# Fitting a nanobody to a bacterial YCII-related protein

A tryptophan stands at the start of a methionine-rich helix in the target, a bacterial YCII-related domain-containing protein. The binder was a nanobody, mutated in successive trials on the best design so far. Every structure and binding outcome described here was predicted by computation, not measured.

Target sequence: MRVMVLVKATTESEAESAPPEWTAEMMQAMGRFNDDLREAGILLAAEGLQPSRHGKRVAFDGADRTVIDGPFAQTSELVAGYWLWEVRDMDEAVAWVKRCPNPMPVPSEIEIRPLYERRASD

Starting nanobody: QVQLAETGGGLVQPGGARTLSCAASESLFFFQSFGWYRQAPGKPRELVAEIRGSGSPNYGDSLKGRFTISRDNAANTVNLQMNNLAPEDTALYYCNADFSWLGFKFDYWGQGTQVTVSS

Computed backbone of the complex, before any changes:
Amino acid sequence: MRVMVLVKATTESEAESAPPEWTAEMMQAMGRFNDDLREAGILLAAEGLQPSRHGKRVAFDGADRTVIDGPFAQTSELVAGYWLWEVRDMDEAVAWVKRCPNPMPVPSEIEIRPLYERRASD
Amino acid sequence: QVQLAETGGGLVQPGGARTLSCAASESLFFFQSFGWYRQAPGKPRELVAEIRGSGSPNYGDSLKGRFTISRDNAANTVNLQMNNLAPEDTALYYCNADFSWLGFKFDYWGQGTQVTVSS
Repeated sequence: MRVMVLVKATTESEAESAPPEWTAEMMQAMGRFNDDLREAGILLAAEGLQPSRHGKRVAFDGADRTVIDGPFAQTSELVAGYWLWEVRDMDEAVAWVKRCPNPMPVPSEIEIRPLYERRASD
Repeated sequence: QVQLAETGGGLVQPGGARTLSCAASESLFFFQSFGWYRQAPGKPRELVAEIRGSGSPNYGDSLKGRFTISRDNAANTVNLQMNNLAPEDTALYYCNADFSWLGFKFDYWGQGTQVTVSS
């Protein structure tokens, strides 16, 4: 099954602020984690996103299309980065996320969301 | 720490060719650029070639056509093919990787590898 693995934003990722030594250590540990995912055949895609101040939303209301510029207020609902994984089940996805180094210099969350599949495979 | 290791430098005859290789010690995800710079004595460091994200290569002025950069994601390397070398190509060649992820940025440089084109 495929899952989206969503790194939730923090004040720090939105402000692009963290101690340089922490950032270097985190990026090194994250590189090792991603290598493990690749060797396991799990890693399909991964990308980081810029802070929401560079983002836009398009609001749909009937025929209306309204552009809203960032930044956006609900920081913990924003996405700072993501993976796409191929896993057996949600328990495997959770086990891998537990091994992930914390991507933020503060307490943070990673959300796992299954994709709709067109056709199940046995 | 992530380390960048350059190989392939040395002495080359004018008109010759050489391939430089740069390997990262660990997988570097979400890089902004991965490529090569050079510095001749008494001159500022200048861009030779880089690959930004998944985009097309970018080359320093007047180097396109003689120099070709390529990336091997499986080996986590970037290679620089240099053709028709001239004495003005004599320089210390540095591997560089510029990374940002989740709004956090930092920059890696190799130690450099010397390319000397005999005059």

Numbering runs sequentially along each chain rather than by an antibody scheme. All mutations were in the nanobody, in its binding loops CDR1 and CDR3.

## Trial 1: F29S/G103M

Phe29 in CDR1 became a small polar residue, and Gly103 in CDR3 gained a flexible side chain. Neither had assignable contacts, because the starting design could not be placed reliably on the target. The variant underperformed in silico. It too lacked a dependable pose, leaving no structural explanation.

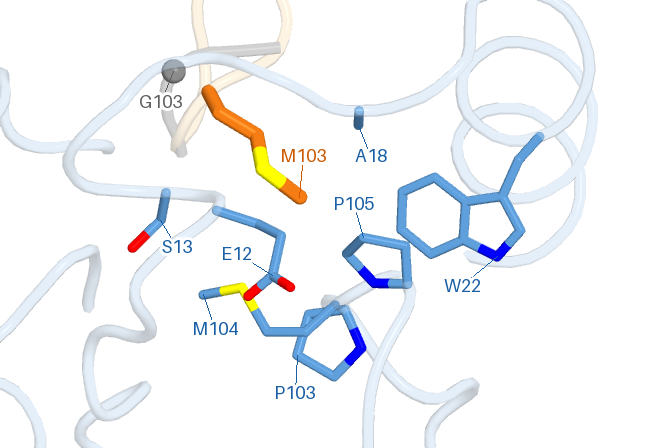
G103M near target Ser13, Trp22 and Met104, with the old side chain gray, the new one orange and target residues blue. Each close-up shows one of several predicted models, with close polar atoms joined by dashes; a bond that most other predictions lack is treated as absent in the text.

## Trial 2: E26W/L102I

Again from the unplaced starting design, CDR1 traded acidic Glu26 for an aromatic residue, while Leu102 in CDR3 became its β-branched isomer. This pair was predicted to bind better and was carried forward. A defined pose emerged, with Trp26 against target Gln28 and Ile102 against target Ala80 and Pro103. Tryptophan's broad face and isoleucine's compact shape may both have helped, but their effects could not be separated.

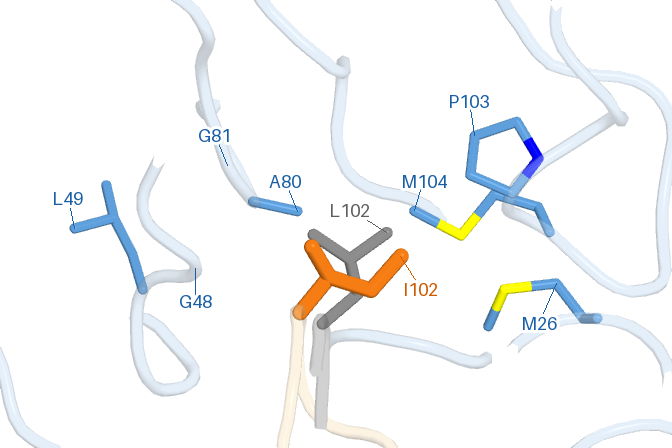
L102I among target Leu49, Ala80, Pro103 and Met104.

## Trial 3: I102R/F104L

Ile102 lay against target Ala80 and Pro103. Its neighbor Phe104 filled a niche formed by target Glu12, Ser13, Ala18, Trp22, Met104 and Pro105. With arginine and leucine in their places, the nanobody was predicted to bind far worse, and its pose became uncertain. A charge on a nonpolar patch and the loss of a well-enclosed ring were both plausible causes.

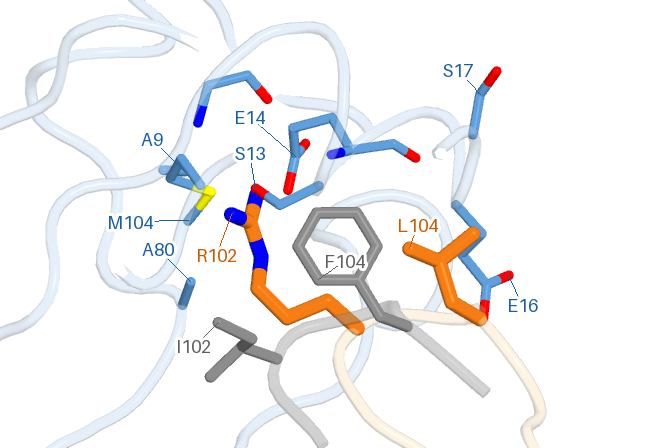
I102R/F104L laid onto the earlier pose, near target Ser13, Glu16, Ala80 and Met104.

## Trial 4: F30W/G103K

Phe30 rested on the target strand at Ala46 and Glu47, while Gly103 grazed target Ser13, Glu16, Leu49 and Pro51. Enlarging both made the design underperform badly in silico. No reliable pose remained. Lysine might have paired with target Glu16, but crowding at either position could have outweighed that attraction.

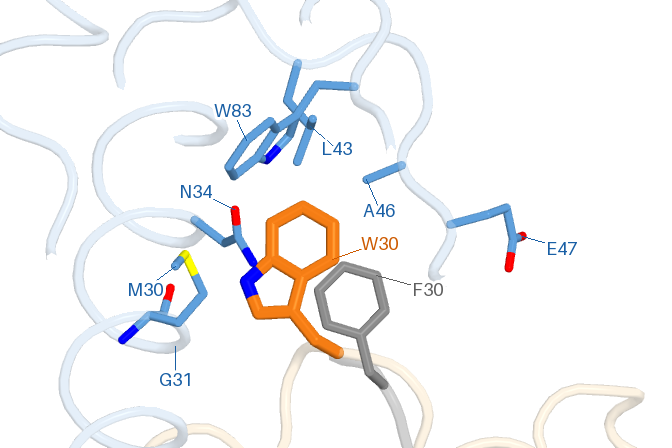
F30W laid onto the earlier pose, near target Met30, Ala46, Glu47 and Trp83.

## Trial 5: F31M/F106V

Phe31 in CDR1 had no consistent partner, and Phe106 in CDR3 leaned on target Pro20 and Ala24. The variant outperformed the best design so far in silico and replaced it. Met31 also stayed clear of the target, whereas Val106 met target Thr23 and Met27. A short, branched side chain may have sat more snugly on this helix, though an indirect effect of Met31 remained possible.

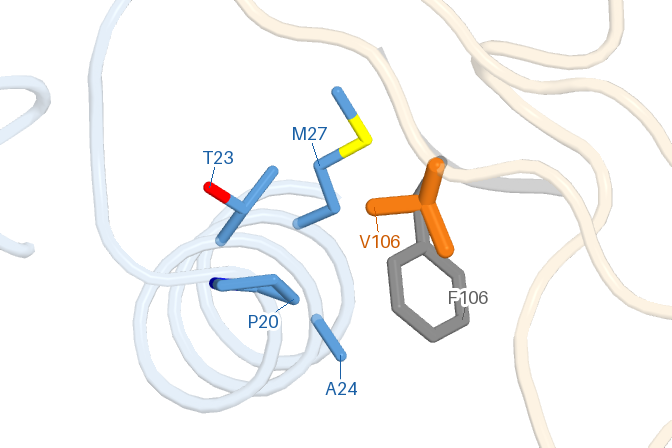
F106V beside target Pro20, Thr23, Ala24 and Met27.

## Trial 6: I102L/G103R

Ile102, on target Ala80 and Pro103, reverted to leucine. Arginine replaced Gly103, which skimmed target Ser13, Glu16, Leu49 and Pro51. Predicted binding was much worse, and the nanobody could no longer be positioned with confidence. The loop may have needed isoleucine's shape, glycine's backbone freedom, or both.

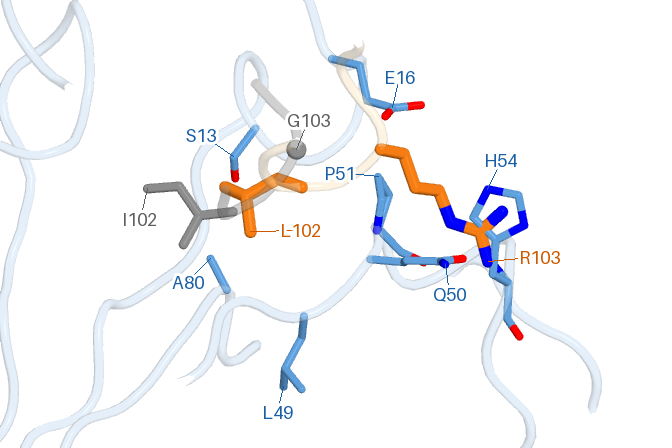
I102L/G103R laid onto the earlier pose, near target Glu16, Leu49, Pro51 and Ala80.

## Trial 7: F29Y/F104R

Phe29, which touched target Asn34, Arg38 and Leu43, gained a hydroxyl. Phe104, in the niche by target Trp22, became arginine. In silico, the result underperformed by a wide margin and had no settled pose. Burying a charge is costly, and the niche's nonpolar walls may have imposed that cost despite nearby target Glu12.

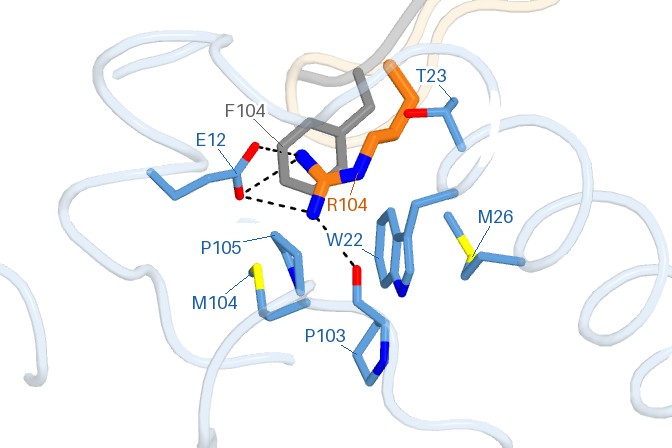
F104R near target Glu12, Trp22, Met104 and Pro105.

## Trial 8: F29H/F30K

Phe29 contacted target Asn34, Arg38 and Leu43, and in the best design so far Phe30 lay against target Met27 and Met30. Making both polar gave a design predicted to bind far worse. Its placement was unresolved, perhaps because CDR1 had given up much of its hydrophobic surface.

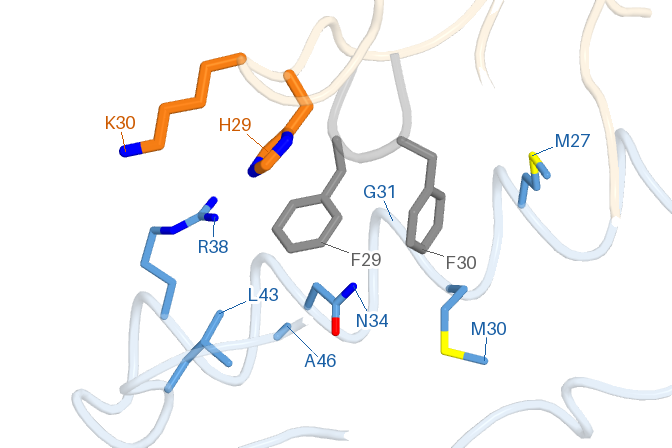
F29H/F30K laid onto the earlier pose, near target Met27, Met30, Asn34 and Arg38.

## Trial 9: F99L/W101V

Two CDR3 aromatics became smaller aliphatic residues. Phe99 only brushed target Met27, but Trp101 reached target Met26, Met30, Gly48 and Pro103. The pair underperformed severely in silico, and the pose was lost. Trp101 was the likelier cause, since valine could hardly span a pocket running from helix to strand.

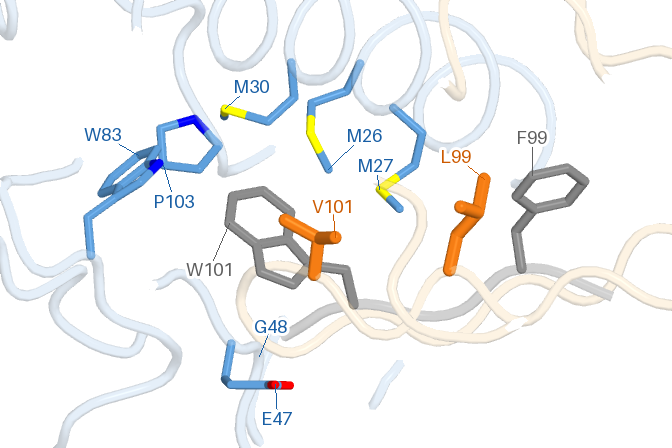
W101V/F99L near target Met26, Met30, Gly48 and Trp83.

## Trial 10: F99W/F104Y

Phe99, at the edge of target Met27, grew to tryptophan, and Phe104, enclosed beside target Trp22, gained a hydroxyl. The variant was predicted to bind worse. Trp99 pressed on target Met27, but Tyr104 lay outside the niche, along target Pro20, Thr23, Ala24 and Met27. Binder Phe29 also lost target Arg38. The niche may not have accommodated a hydroxyl, or the larger Trp99 may have shifted the loop.

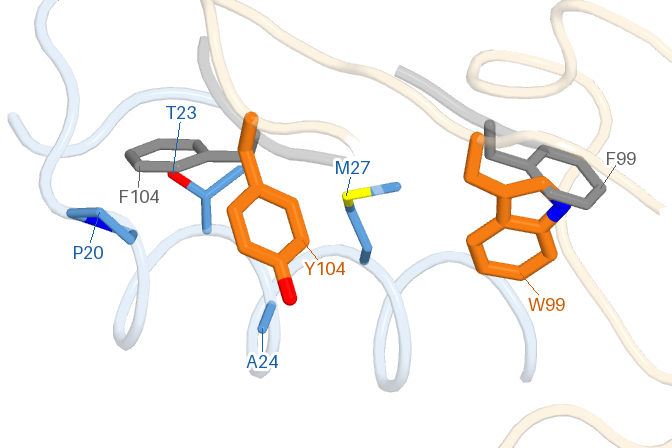
F104Y/F99W with the old binder laid onto the new pose, beside target Pro20, Thr23, Ala24 and Met27.

## Trial 11: F30S/F104Y

Tyrosine again replaced Phe104 by target Trp22, while serine replaced Phe30 on target Met27 and Met30. This combination underperformed heavily in silico. No trustworthy pose was found, possibly because hydrophobic packing had been disturbed in both loops at once.

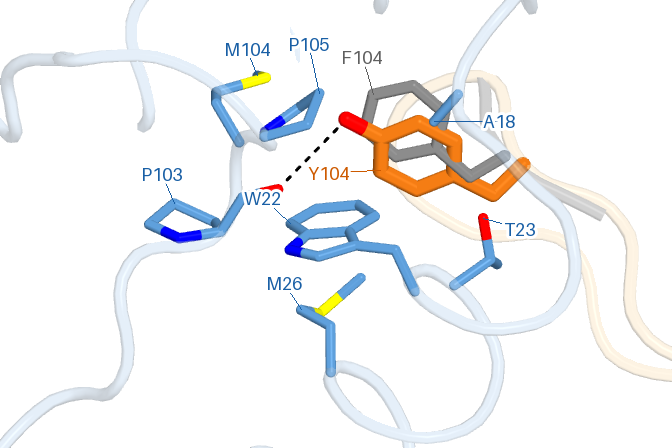
F104Y near target Ala18, Trp22, Met104 and Pro105.

## Trial 12: I102Y/F104Y

Tyrosines took over from Ile102, on target Ala80 and Pro103, and from Phe104 in its niche. A far worse binder was predicted, with no clear orientation on the target. Two bulky, hydroxyl-tipped rings probably exceeded the space available to the loop.

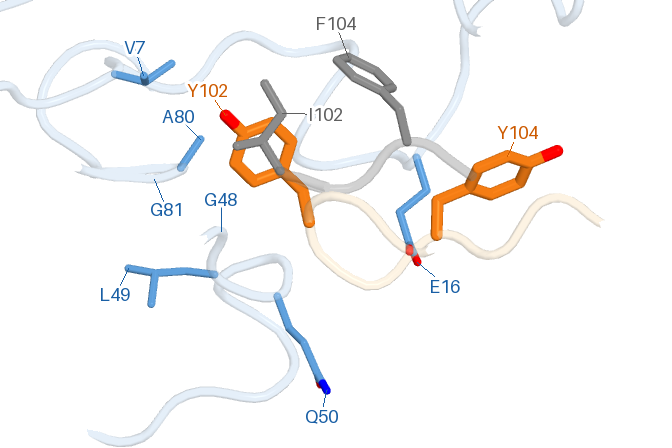
I102Y/F104Y laid onto the earlier pose, near target Val7, Glu16, Leu49 and Ala80.

## Trial 13: I102L/G103K

Leucine again displaced Ile102 from target Ala80 and Pro103, now with lysine for Gly103, which lightly touched target Glu16 and its surroundings. The design was predicted to bind much worse and lost its defined pose. As with arginine, a nearby acid apparently did not make a long cation worthwhile, although the shared I102L could have explained both results.

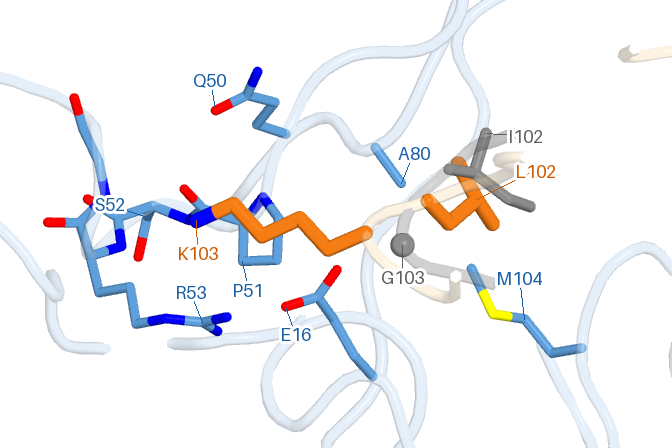
I102L/G103K laid onto the earlier pose, near target Glu16, Pro51, Arg53 and Ala80.

## Trial 14: F29Y/I102K

Phe29, against target Asn34, Arg38 and Leu43, became tyrosine, and Ile102, against target Ala80 and Pro103, became lysine. The variant sharply underperformed in silico and could not be placed reliably. Alanine and proline side chains offer nothing to offset a charge, which made lysine a likely culprit, though Tyr29 was not cleared.

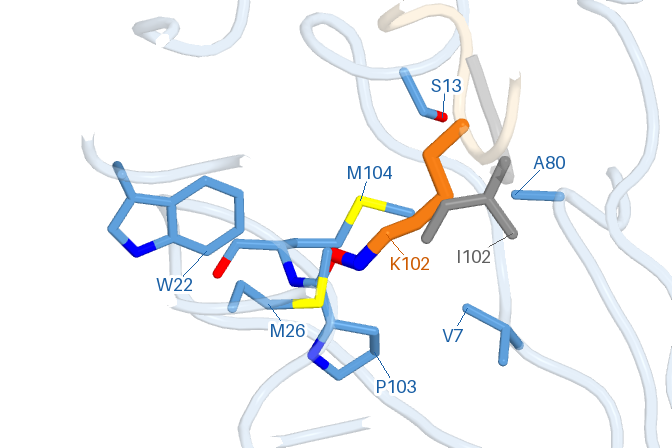
I102K near target Val7, Ala80, Pro103 and Met104.

## Trial 15: F29L/S100Q

Leucine replaced Phe29 at target Asn34, Arg38 and Leu43, and glutamine replaced Ser100, which grazed target Met27. Predicted to bind better, this variant became the best design so far. Leu29 kept only target Asn34, and Gln100 brushed target Glu16 and Met27. Elsewhere, binder Ser27 gained backbone hydrogen bonds to the backbone of target Gly31 and to target Asp35, and binder Phe30 settled on target Ala46. The smaller leucine may have let CDR1 approach the helix more closely, although Gln100 could have contributed.

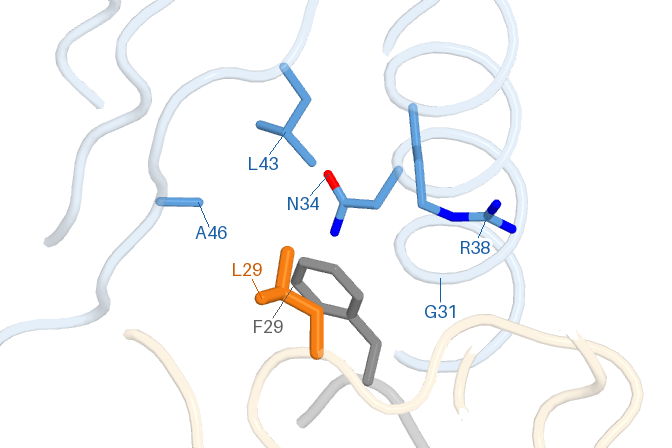
F29L near target Gly31, Asn34, Arg38 and Leu43.

## Trial 16: L28V/G103V

Valines replaced Leu28, which had no lasting contact, and Gly103, which skimmed target Ser13, Glu16 and Leu49. The design underperformed greatly in silico. Val28 remained free, while Val103 pressed against target Ser13, Glu16 and Pro51. New contacts appeared, including a hydrogen bond from binder Gln1 to target Gln28. However, binder Ser27 lost its bond to target Gly31, Leu29 left target Asn34, and Phe30 left target Glu47. Valine may have acted as a wedge, shifting the whole nanobody.

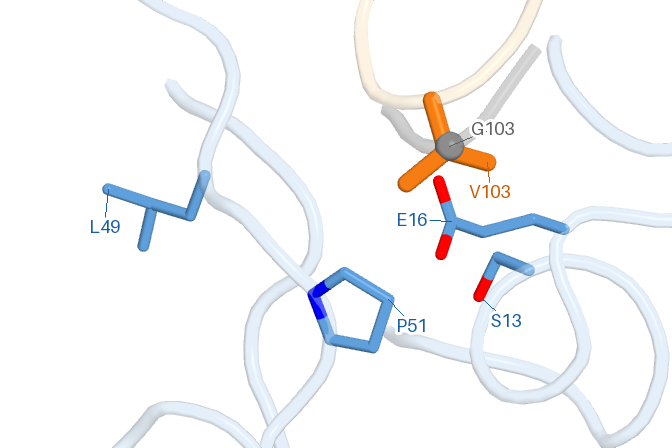
G103V against target Ser13, Glu16, Leu49 and Pro51.

## Trial 17: F30S/F99M

Phe30, now on target Ala46 and Glu47, became serine, and Phe99, by this stage without a regular partner, became methionine. The prediction was for far worse binding. Ser30 made no lasting contact, Met99 only grazed target Met27, and binder Ser27 lost its bonds to target Gly31 and Asp35. The ring of Phe30 had probably helped to brace CDR1, though Met99 may have shared the blame.

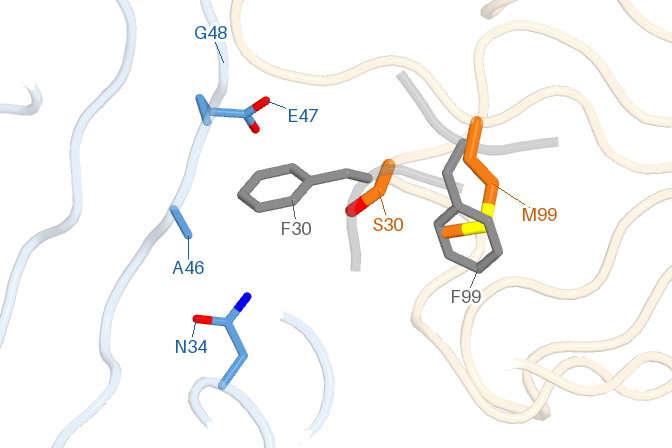
F30S/F99M near target Asn34, Ala46, Glu47 and Gly48.

## Trial 18: F99M/G103V

Methionine again replaced the unengaged Phe99, together with valine for Gly103 at the fringe of target Ser13, Glu16 and Leu49. This pairing underperformed steeply in silico. Met99 met target Met27, Val103 met target Ser13, Glu16 and Pro51, and binder Ser27 added contact with target Asp35. Yet, as in trial 16, Ser27 lost target Gly31 and Phe30 lost target Glu47. The repetition suggested that bulk at binder position 103 pushed CDR1 out of register.

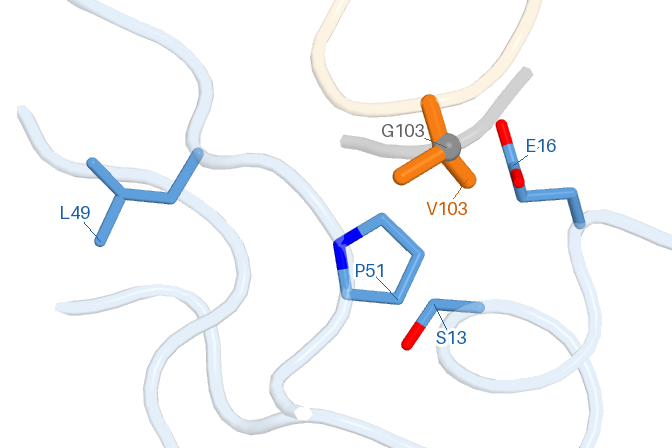
G103V beside target Ser13, Glu16, Leu49 and Pro51.

## The final design

The best design overall came from trial 15 and carried E26W/F29L/F31M/S100Q/L102I/F106V. It was predicted to bind far better than the start, with moderate confidence in the modelled interface.

Final nanobody: QVQLAETGGGLVQPGGARTLSCAASWSLLFMQSFGWYRQAPGKPRELVAEIRGSGSPNYGDSLKGRFTISRDNAANTVNLQMNNLAPEDTALYYCNADFQWIGFKVDYWGQGTQVTVSS

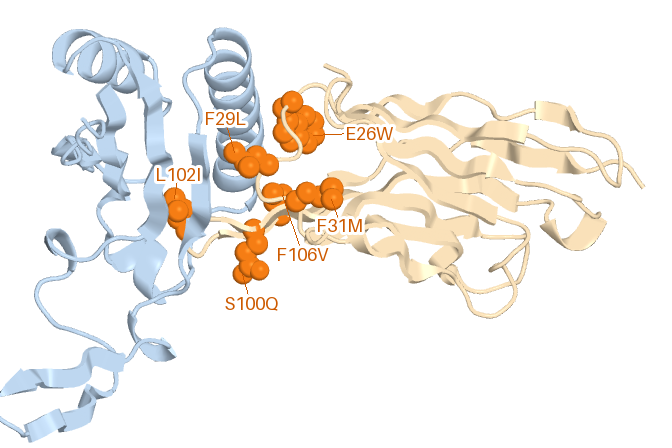
The final complex, with the target pale blue, the nanobody pale orange and side chains that differ from the start as orange spheres.

## What this target wants from a binder

The predictions favored a hydrophobic CDR3 with closely matched shapes. Binder Trp101 filled a pocket lined by target Val7, Met26, Met27, Met30, Gly48, Trp83 and Pro103, and Phe104 occupied the niche by target Trp22. Between them, the models preferred branched, nonpolar Ile102 against target Ala80, Pro103 and Met104, followed by glycine at 103. Small Val106 lay on the target helix, where binder Tyr108 hydrogen-bonded to the backbone of target Ala24.

In CDR1, the favored arrangement put Trp26 over target Gln28, Gly31 and Arg32, a modest hydrophobic residue at 29 by target Asn34, and Phe30 on target Ala46 and Glu47. This accompanied the backbone hydrogen bonds from binder Ser27 to target Gly31 and Asp35. Framework Asn76 also bonded to that aspartate.

The predictions disfavored positive charge at binder positions 30 and 102 to 104, any tested side chain at 103, tyrosine at 29 or 104, and shrinking the aromatics at 30, 101 or 104. Because mutations always came in pairs, each of these preferences remained an inference. Added contacts were a poor bargain in the models whenever they cost CDR1 its backbone bond to the target helix.